Biochemist: The site on this target, dynein light chain from Emiliania huxleyi, centres on a loop aspartate ringed by nanobody side chains. The sequences are numbered sequentially along each chain, without an antibody scheme.

Target: MDDDEGVAFEGETIKPLVERIVQKEIAPDYLWNAKSSDLQSVVIENILKELAAENENAAREGKRPFKFVVLCELQQNVGAGLANACTCHWDSSTDGHCVFKYETEHVQALVTVYGVQN

Starting nanobody: EVQLQASGGGLVQPGGSLRLSCAASGIISSSFAMSWYRQAPGKQREVVATIITAGLTTYQDSVEGRFTISRDMAKNTVYLQMNSLKPEDTAVYFCNALNRDNLDRRYWGQGTQVTVSS

Folding the sequences together gives this model.
Amino acid sequence: MDDDEGVAFEGETIKPLVERIVQKEIAPDYLWNAKSSDLQSVVIENILKELAAENENAAREGKRPFKFVVLCELQQNVGAGLANACTCHWDSSTDGHCVFKYETEHVQALVTVYGVQN
Amino acid sequence: EVQLQASGGGLVQPGGSLRLSCAASGIISSSFAMSWYRQAPGKQREVVATIITAGLTTYQDSVEGRFTISRDMAKNTVYLQMNSLKPEDTAVYFCNALNRDNLDRRYWGQGTQVTVSS
């Protein structure tokens, strides 16, 4: 890279992508079950595919790409509590994350995308 | 617009089998989540089986292992194969389609009666 484009994690661009995929893949009628990890995999794979496309677009514009981590937490909606926390040791001027919580009658999904600049 | 018509109901002895069909009059793409619901006399309508956009299936606990939801893309039809039928399965069965590319469109079919005589 011959200069720093000043590119920061664009949560406003990433979050709608996550929301669309999560809402499309997790139907309201989906029932939690022992194989719900298959649904988590579908959600994660589709999000990563779109994030890879975002990196390709960034490269065409001369911007540094991001490394991404996608977490998908899926919980049966039965009133159980969940506490989740994360703290990152990173470059706060470029690195970031976004979180999308999605809830149906049957499941709760918490999907987080972390972006770390290369 | 999508219109759905459920068929294949009837009277069957305990332990018997039936196959319900839900034919669509509009285009049903892989972007639809399809479900079967049932409503027994005096009870609320409940989801029985769902096939989501990714092709994953879920089932109500009481029918898991006995019922199978499937989709024939060429015939634009969704099926519910019901095996080992019990008197408790007696209900009106309805099919439902939800367009996951346009989150505001849900379509219901007219019901088909399933009666399992003891």

How do they meet?

Structural biologist: That aspartate, target D29, hydrogen-bonds with binder S35, Y37 and T50 and forms a salt bridge with binder R106. CDR2 lies along target Y30, L31 and the helical D38, L39 and V42, while CDR3 covers target Q23, K24 and P28. All structures and binding effects here are model predictions, so experiments might disagree.

Biochemist: The first step is T58N, in CDR2.

Structural biologist: It is predicted to destabilize the complex, so we keep the starting design. Like threonine, asparagine rests against target Y30 and L31 and hydrogen-bonds to the L31 backbone. Other contacts shift both ways, with binder I52 leaving target Y30, so the longer amide may disturb its neighbours.

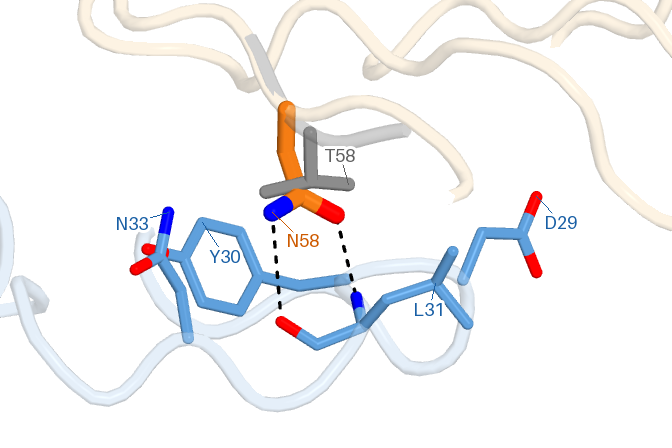
T58N beside target D29, Y30, L31 and N33, with the old side chain gray, the new one orange and target residues blue. Each close-up shows one of several predicted models, with close polar atoms joined by dashes; the discussion ignores those that don't recur across predictions.

Biochemist: And T58S?

Structural biologist: Serine is predicted to stabilize the complex and gives the best design so far. It preserves threonine's contacts, and binder R100 now reaches target A27. Perhaps a small hydroxyl side chain fits this spot more easily.

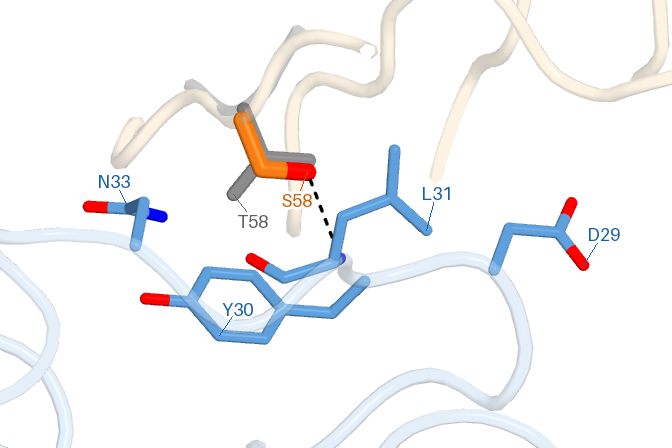
T58S with target D29, Y30, L31 and N33.

Biochemist: What about S30D/Y59S?

Structural biologist: Predicted stability hardly moves, and neither is kept. Binder position 30, in CDR1, has no lasting contact in either form, and position 59, in CDR2, only grazes target L31. Gains and losses elsewhere seem to cancel.

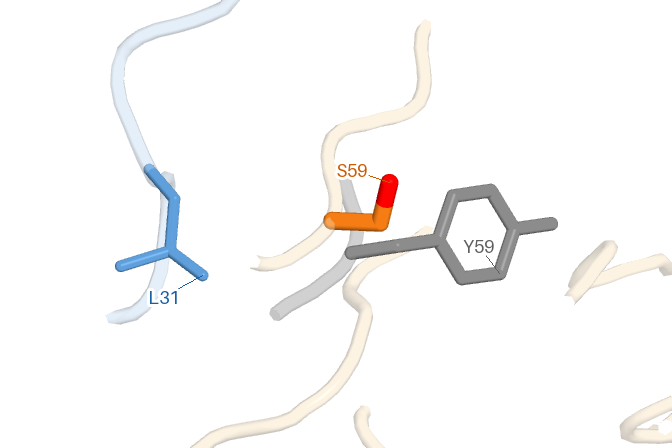
Y59S near target L31.

Biochemist: And S30D alone?

Structural biologist: Again the prediction is essentially unchanged, so serine stays. The aspartate finds no partner. Binder R100 gains a salt bridge with target E25, while binder T53 loses its hydrogen bond to that residue.

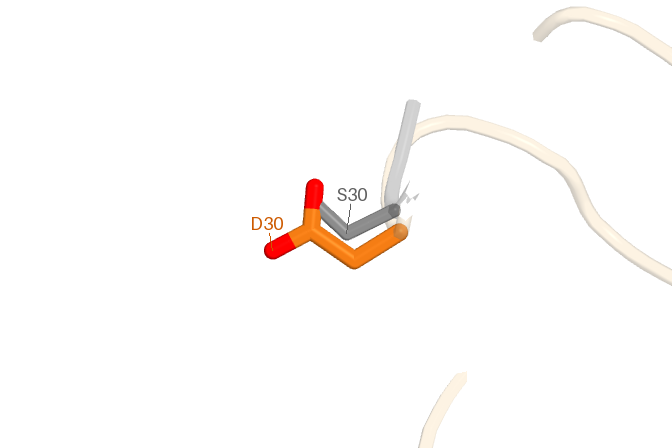
S30D, with no target residue close enough to draw.

Biochemist: Next comes S29F/I52L.

Structural biologist: The pair is predicted to stabilize the complex, and both carry forward. In CDR2, L52 keeps isoleucine's contacts with target A27 and Y30 and adds L39, so its different branching may suit this hydrophobic patch. Binder position 29, in CDR1, makes no persistent contact before or after, but the two effects cannot be separated.

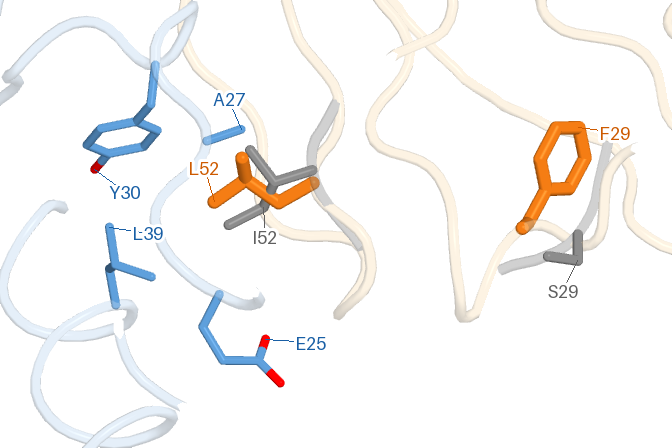
I52L and S29F, with target E25, A27, Y30 and L39.

Biochemist: What does R100W do in CDR3?

Structural biologist: It is predicted to destabilize the complex greatly and is dropped. Arginine hydrogen-bonds to the target's Q23 backbone and to Y102. Tryptophan still covers target K24 and A27 and bonds to the K24 backbone, but loses arginine's hydrogen bonds, and binder D101 loses its salt bridge with K24. A rigid ring apparently cannot replace that long, flexible donor.

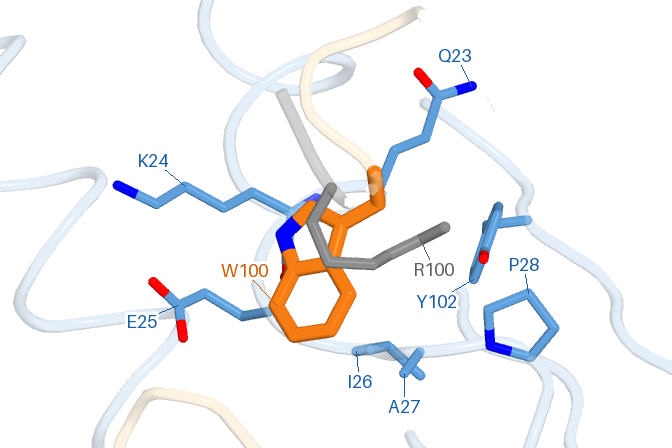
R100W beside target Q23 through P28 and Y102.

Biochemist: How does L52E fare?

Structural biologist: A large destabilization is predicted, so leucine stays. The variant has no reliable placement on the target, leaving no new contacts to read. Putting a carboxylate among target A27, Y30 and L39 probably costs both hydrophobic contact and hydration.

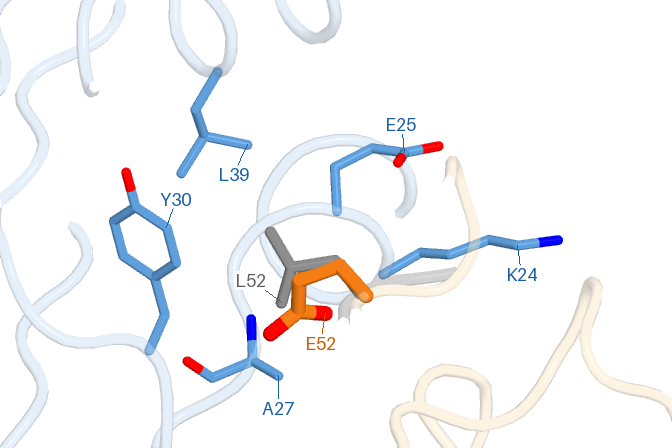
L52E laid onto the earlier design's pose, with target K24, E25, A27, Y30 and L39.

Biochemist: Now N96T/D104G, both in CDR3.

Structural biologist: Together they are predicted to stabilize the complex, giving the best design so far. Binder position 96 only skims target D29 either way, and 104 stays clear of the target. Binder R100 regains contact with target P28. The loop may settle better, but the contacts explain little, and neither substitution can be credited alone.

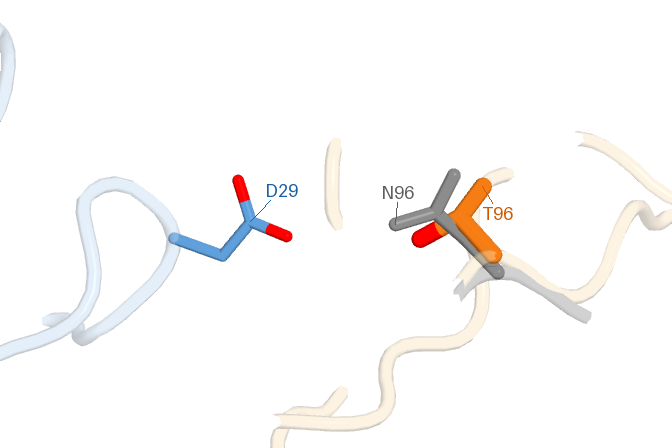
N96T near target D29.

Biochemist: What happens with T53P/T57P in CDR2?

Structural biologist: The complex is predicted to be about as stable, and both threonines remain. P53 gives up the hydrogen bond to target E25, while position 57 stays at the fringe of target Y30 and N33. That bond seems dispensable, although binder A54 meeting target V42 may compensate.

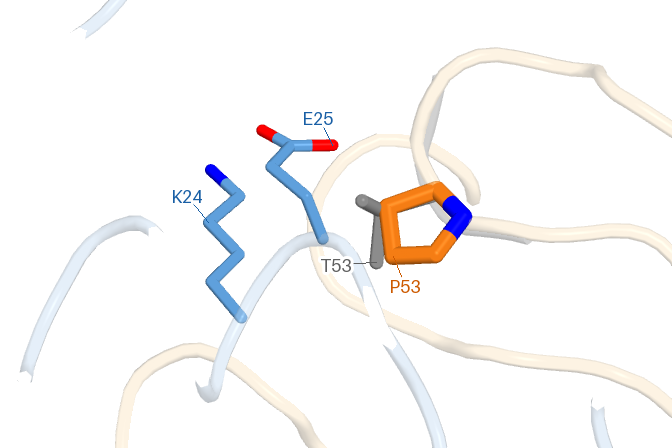
T53P near target K24 and E25.

Biochemist: And T50R/S58L?

Structural biologist: These are predicted to destabilize the complex severely and are discarded. No dependable binding arrangement emerges. In CDR2, T50 sat against target D29 and bonded to its backbone, as S58 did with target L31. Arginine might seem a natural partner for aspartate, but either larger side chain could crowd this close approach.

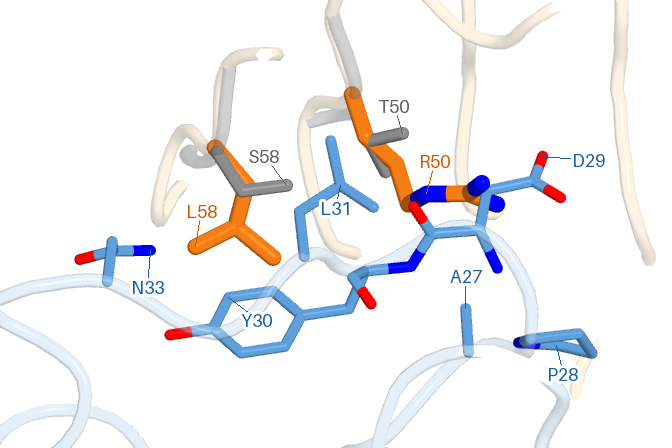
S58L and T50R laid onto the earlier design's pose, with target A27 through L31 and N33.

Biochemist: Take T53S/T96Q.

Structural biologist: The prediction is a strongly destabilized complex, so neither is adopted. S53 loses the bond to target E25, Q96 is still marginal to target D29, and binder S35 lets go of D29. Since the proline variant lost the E25 bond without penalty, I suspect glutamine disturbs the aspartate's surroundings, though this step does not isolate it.

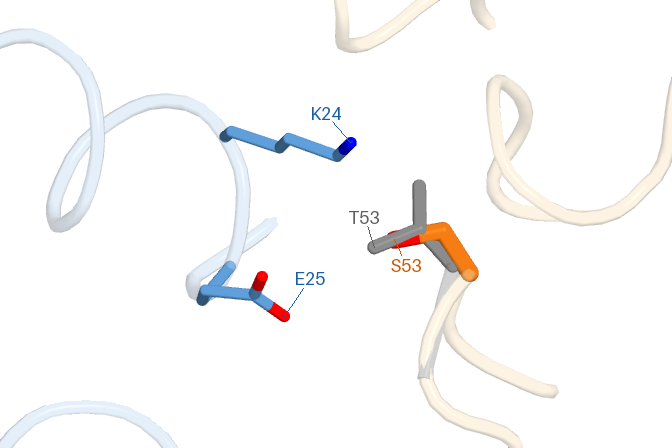
T53S beside target K24 and E25.

Biochemist: What about S58N/L98F?

Structural biologist: The pair is predicted to destabilize the complex and is set aside. N58 retains serine's contacts, and F98, in CDR3, lies against target P28 as leucine did. However, binder T50 loses its hold on target D29. Asparagine was already unfavorable at 58, so phenylalanine's share is unclear.

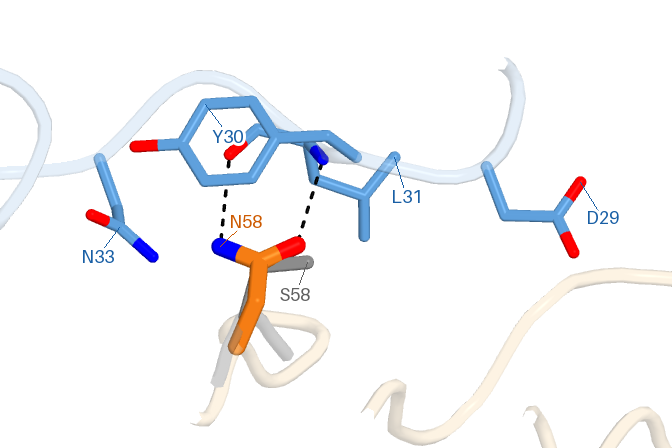
S58N with target D29, Y30, L31 and N33.

Biochemist: Then T50N/R100Q?

Structural biologist: A large loss of stability is predicted, and we keep neither. N50 still bonds to the target's D29 backbone but lacks threonine's snug contact. Q100 bonds to the target's K24 backbone, giving up arginine's bonds to Q23 and Y102 and its spread over K24, A27 and P28. Both changes may contribute.

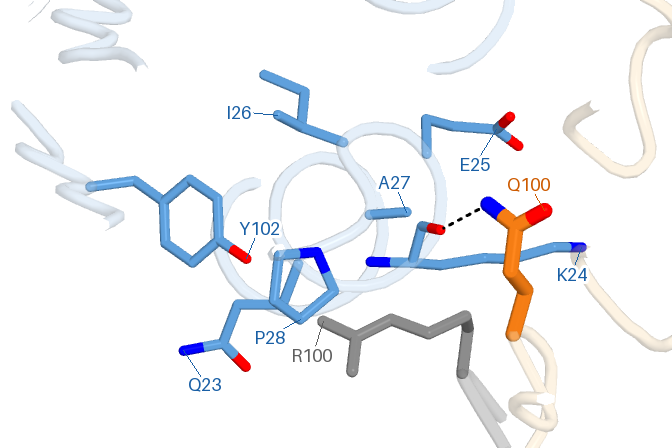
R100Q, from T50N/R100Q, beside target Q23 through P28 and Y102.

Biochemist: And T57I/R100Q?

Structural biologist: This is also predicted to destabilize the complex, though less, and is not kept. I57 remains peripheral to target Y30 and N33. Q100 touches target A27 and bonds to the K24 backbone but again misses Q23 and Y102, while binder L52 slips off target A27 and L39. Every variant lacking R100 has fallen behind, suggesting that its reach matters.

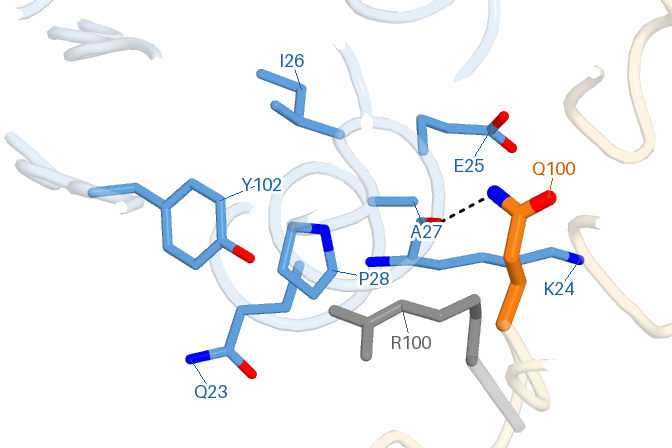
R100Q, from T57I/R100Q, with target Q23 through P28 and Y102.

Biochemist: What does T53Y do?

Structural biologist: Tyrosine is predicted to destabilize the complex sharply, so threonine stays. It trades the bond to target E25 for a hydrogen bond and close contact with target K24. Meanwhile the binder's S30 backbone loses its bond to K24, and binder D101 sits less closely against it. The ring may displace that lysine's other partners.

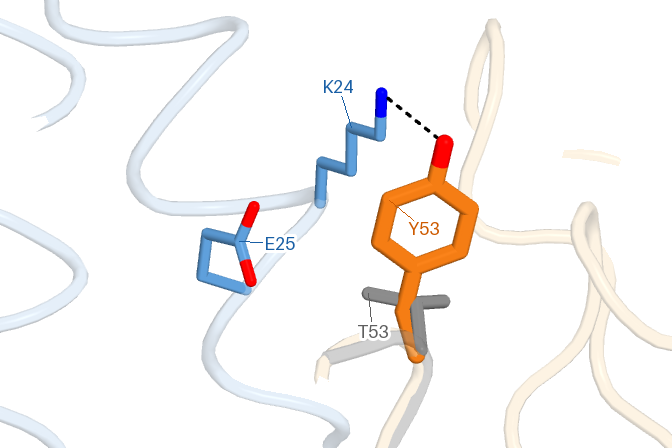
T53Y near target K24 and E25.

Biochemist: And L56D, in CDR2?

Structural biologist: It is predicted to be heavily destabilizing and is rejected. Leucine lay against target D38 and L39, whereas the variant finds no trustworthy position. Aspartate would remove hydrophobic surface and bring a negative charge near D38, a plausible double penalty.

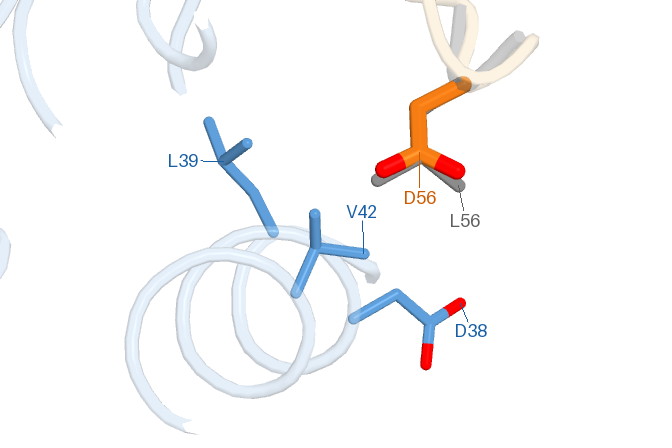
L56D laid onto the earlier design's pose, with target D38, L39 and V42.

Biochemist: What about R106K, in CDR3?

Structural biologist: Predicted stability is much the same, and arginine stays. Lysine preserves the salt bridge with target D29, so either positive side chain appears to serve.

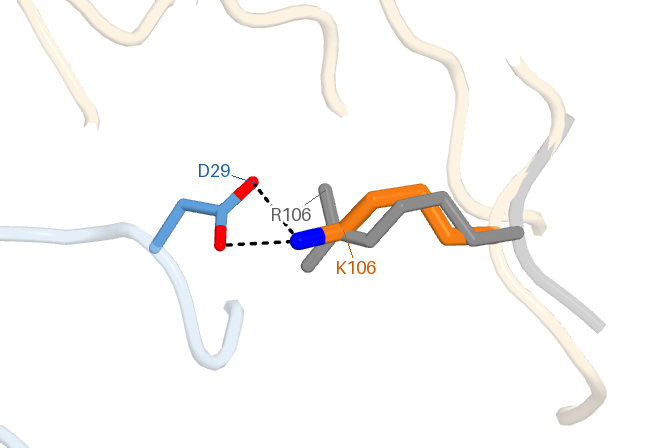
R106K with target D29.

Biochemist: Which design comes out best overall?

Structural biologist: The one carrying S29F/I52L/T58S/N96T/D104G. It is predicted to form a far more stable complex than the starting nanobody, with a confidently modelled interface.

Final nanobody: EVQLQASGGGLVQPGGSLRLSCAASGIIFSSFAMSWYRQAPGKQREVVATILTAGLTSYQDSVEGRFTISRDMAKNTVYLQMNSLKPEDTAVYFCTALNRDNLGRRYWGQGTQVTVSS

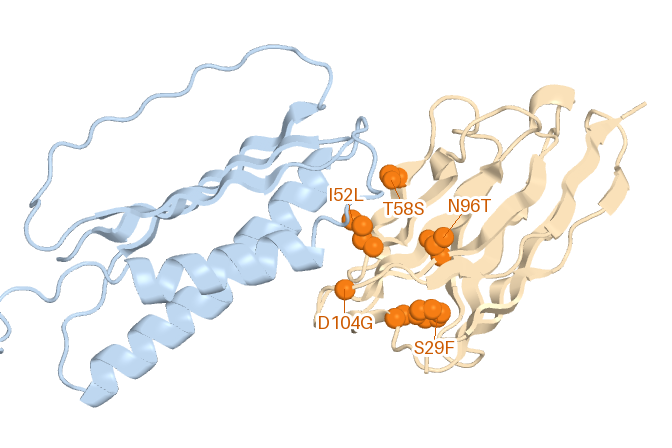
The whole final complex, with the target pale blue, the binder pale orange and side chains that differ from the start as orange spheres.

Biochemist: So what does this target want from a binder?

Structural biologist: The predictions favor surrounding target D29 with hydroxyls from binder S35, Y37 and T50, plus arginine or lysine at 106. They favor leucines at binder 52 and 56, against the patch around target Y30 and L39, and a small serine at 58, against the target's L31 backbone. In CDR3, they favor R100 reaching target Q23 and Y102, with D101 pairing with target K24 and L98 covering target P28. Binder F29, T96 and G104 belong to favored pairs, but their individual roles are unresolved.

They disfavor acids at binder 52 or 56, tyrosine at 53, asparagine at 58 and tryptophan at 100. Glutamine at 100 and larger side chains at 50 or 96 also look unfavorable, although those appear only alongside other substitutions.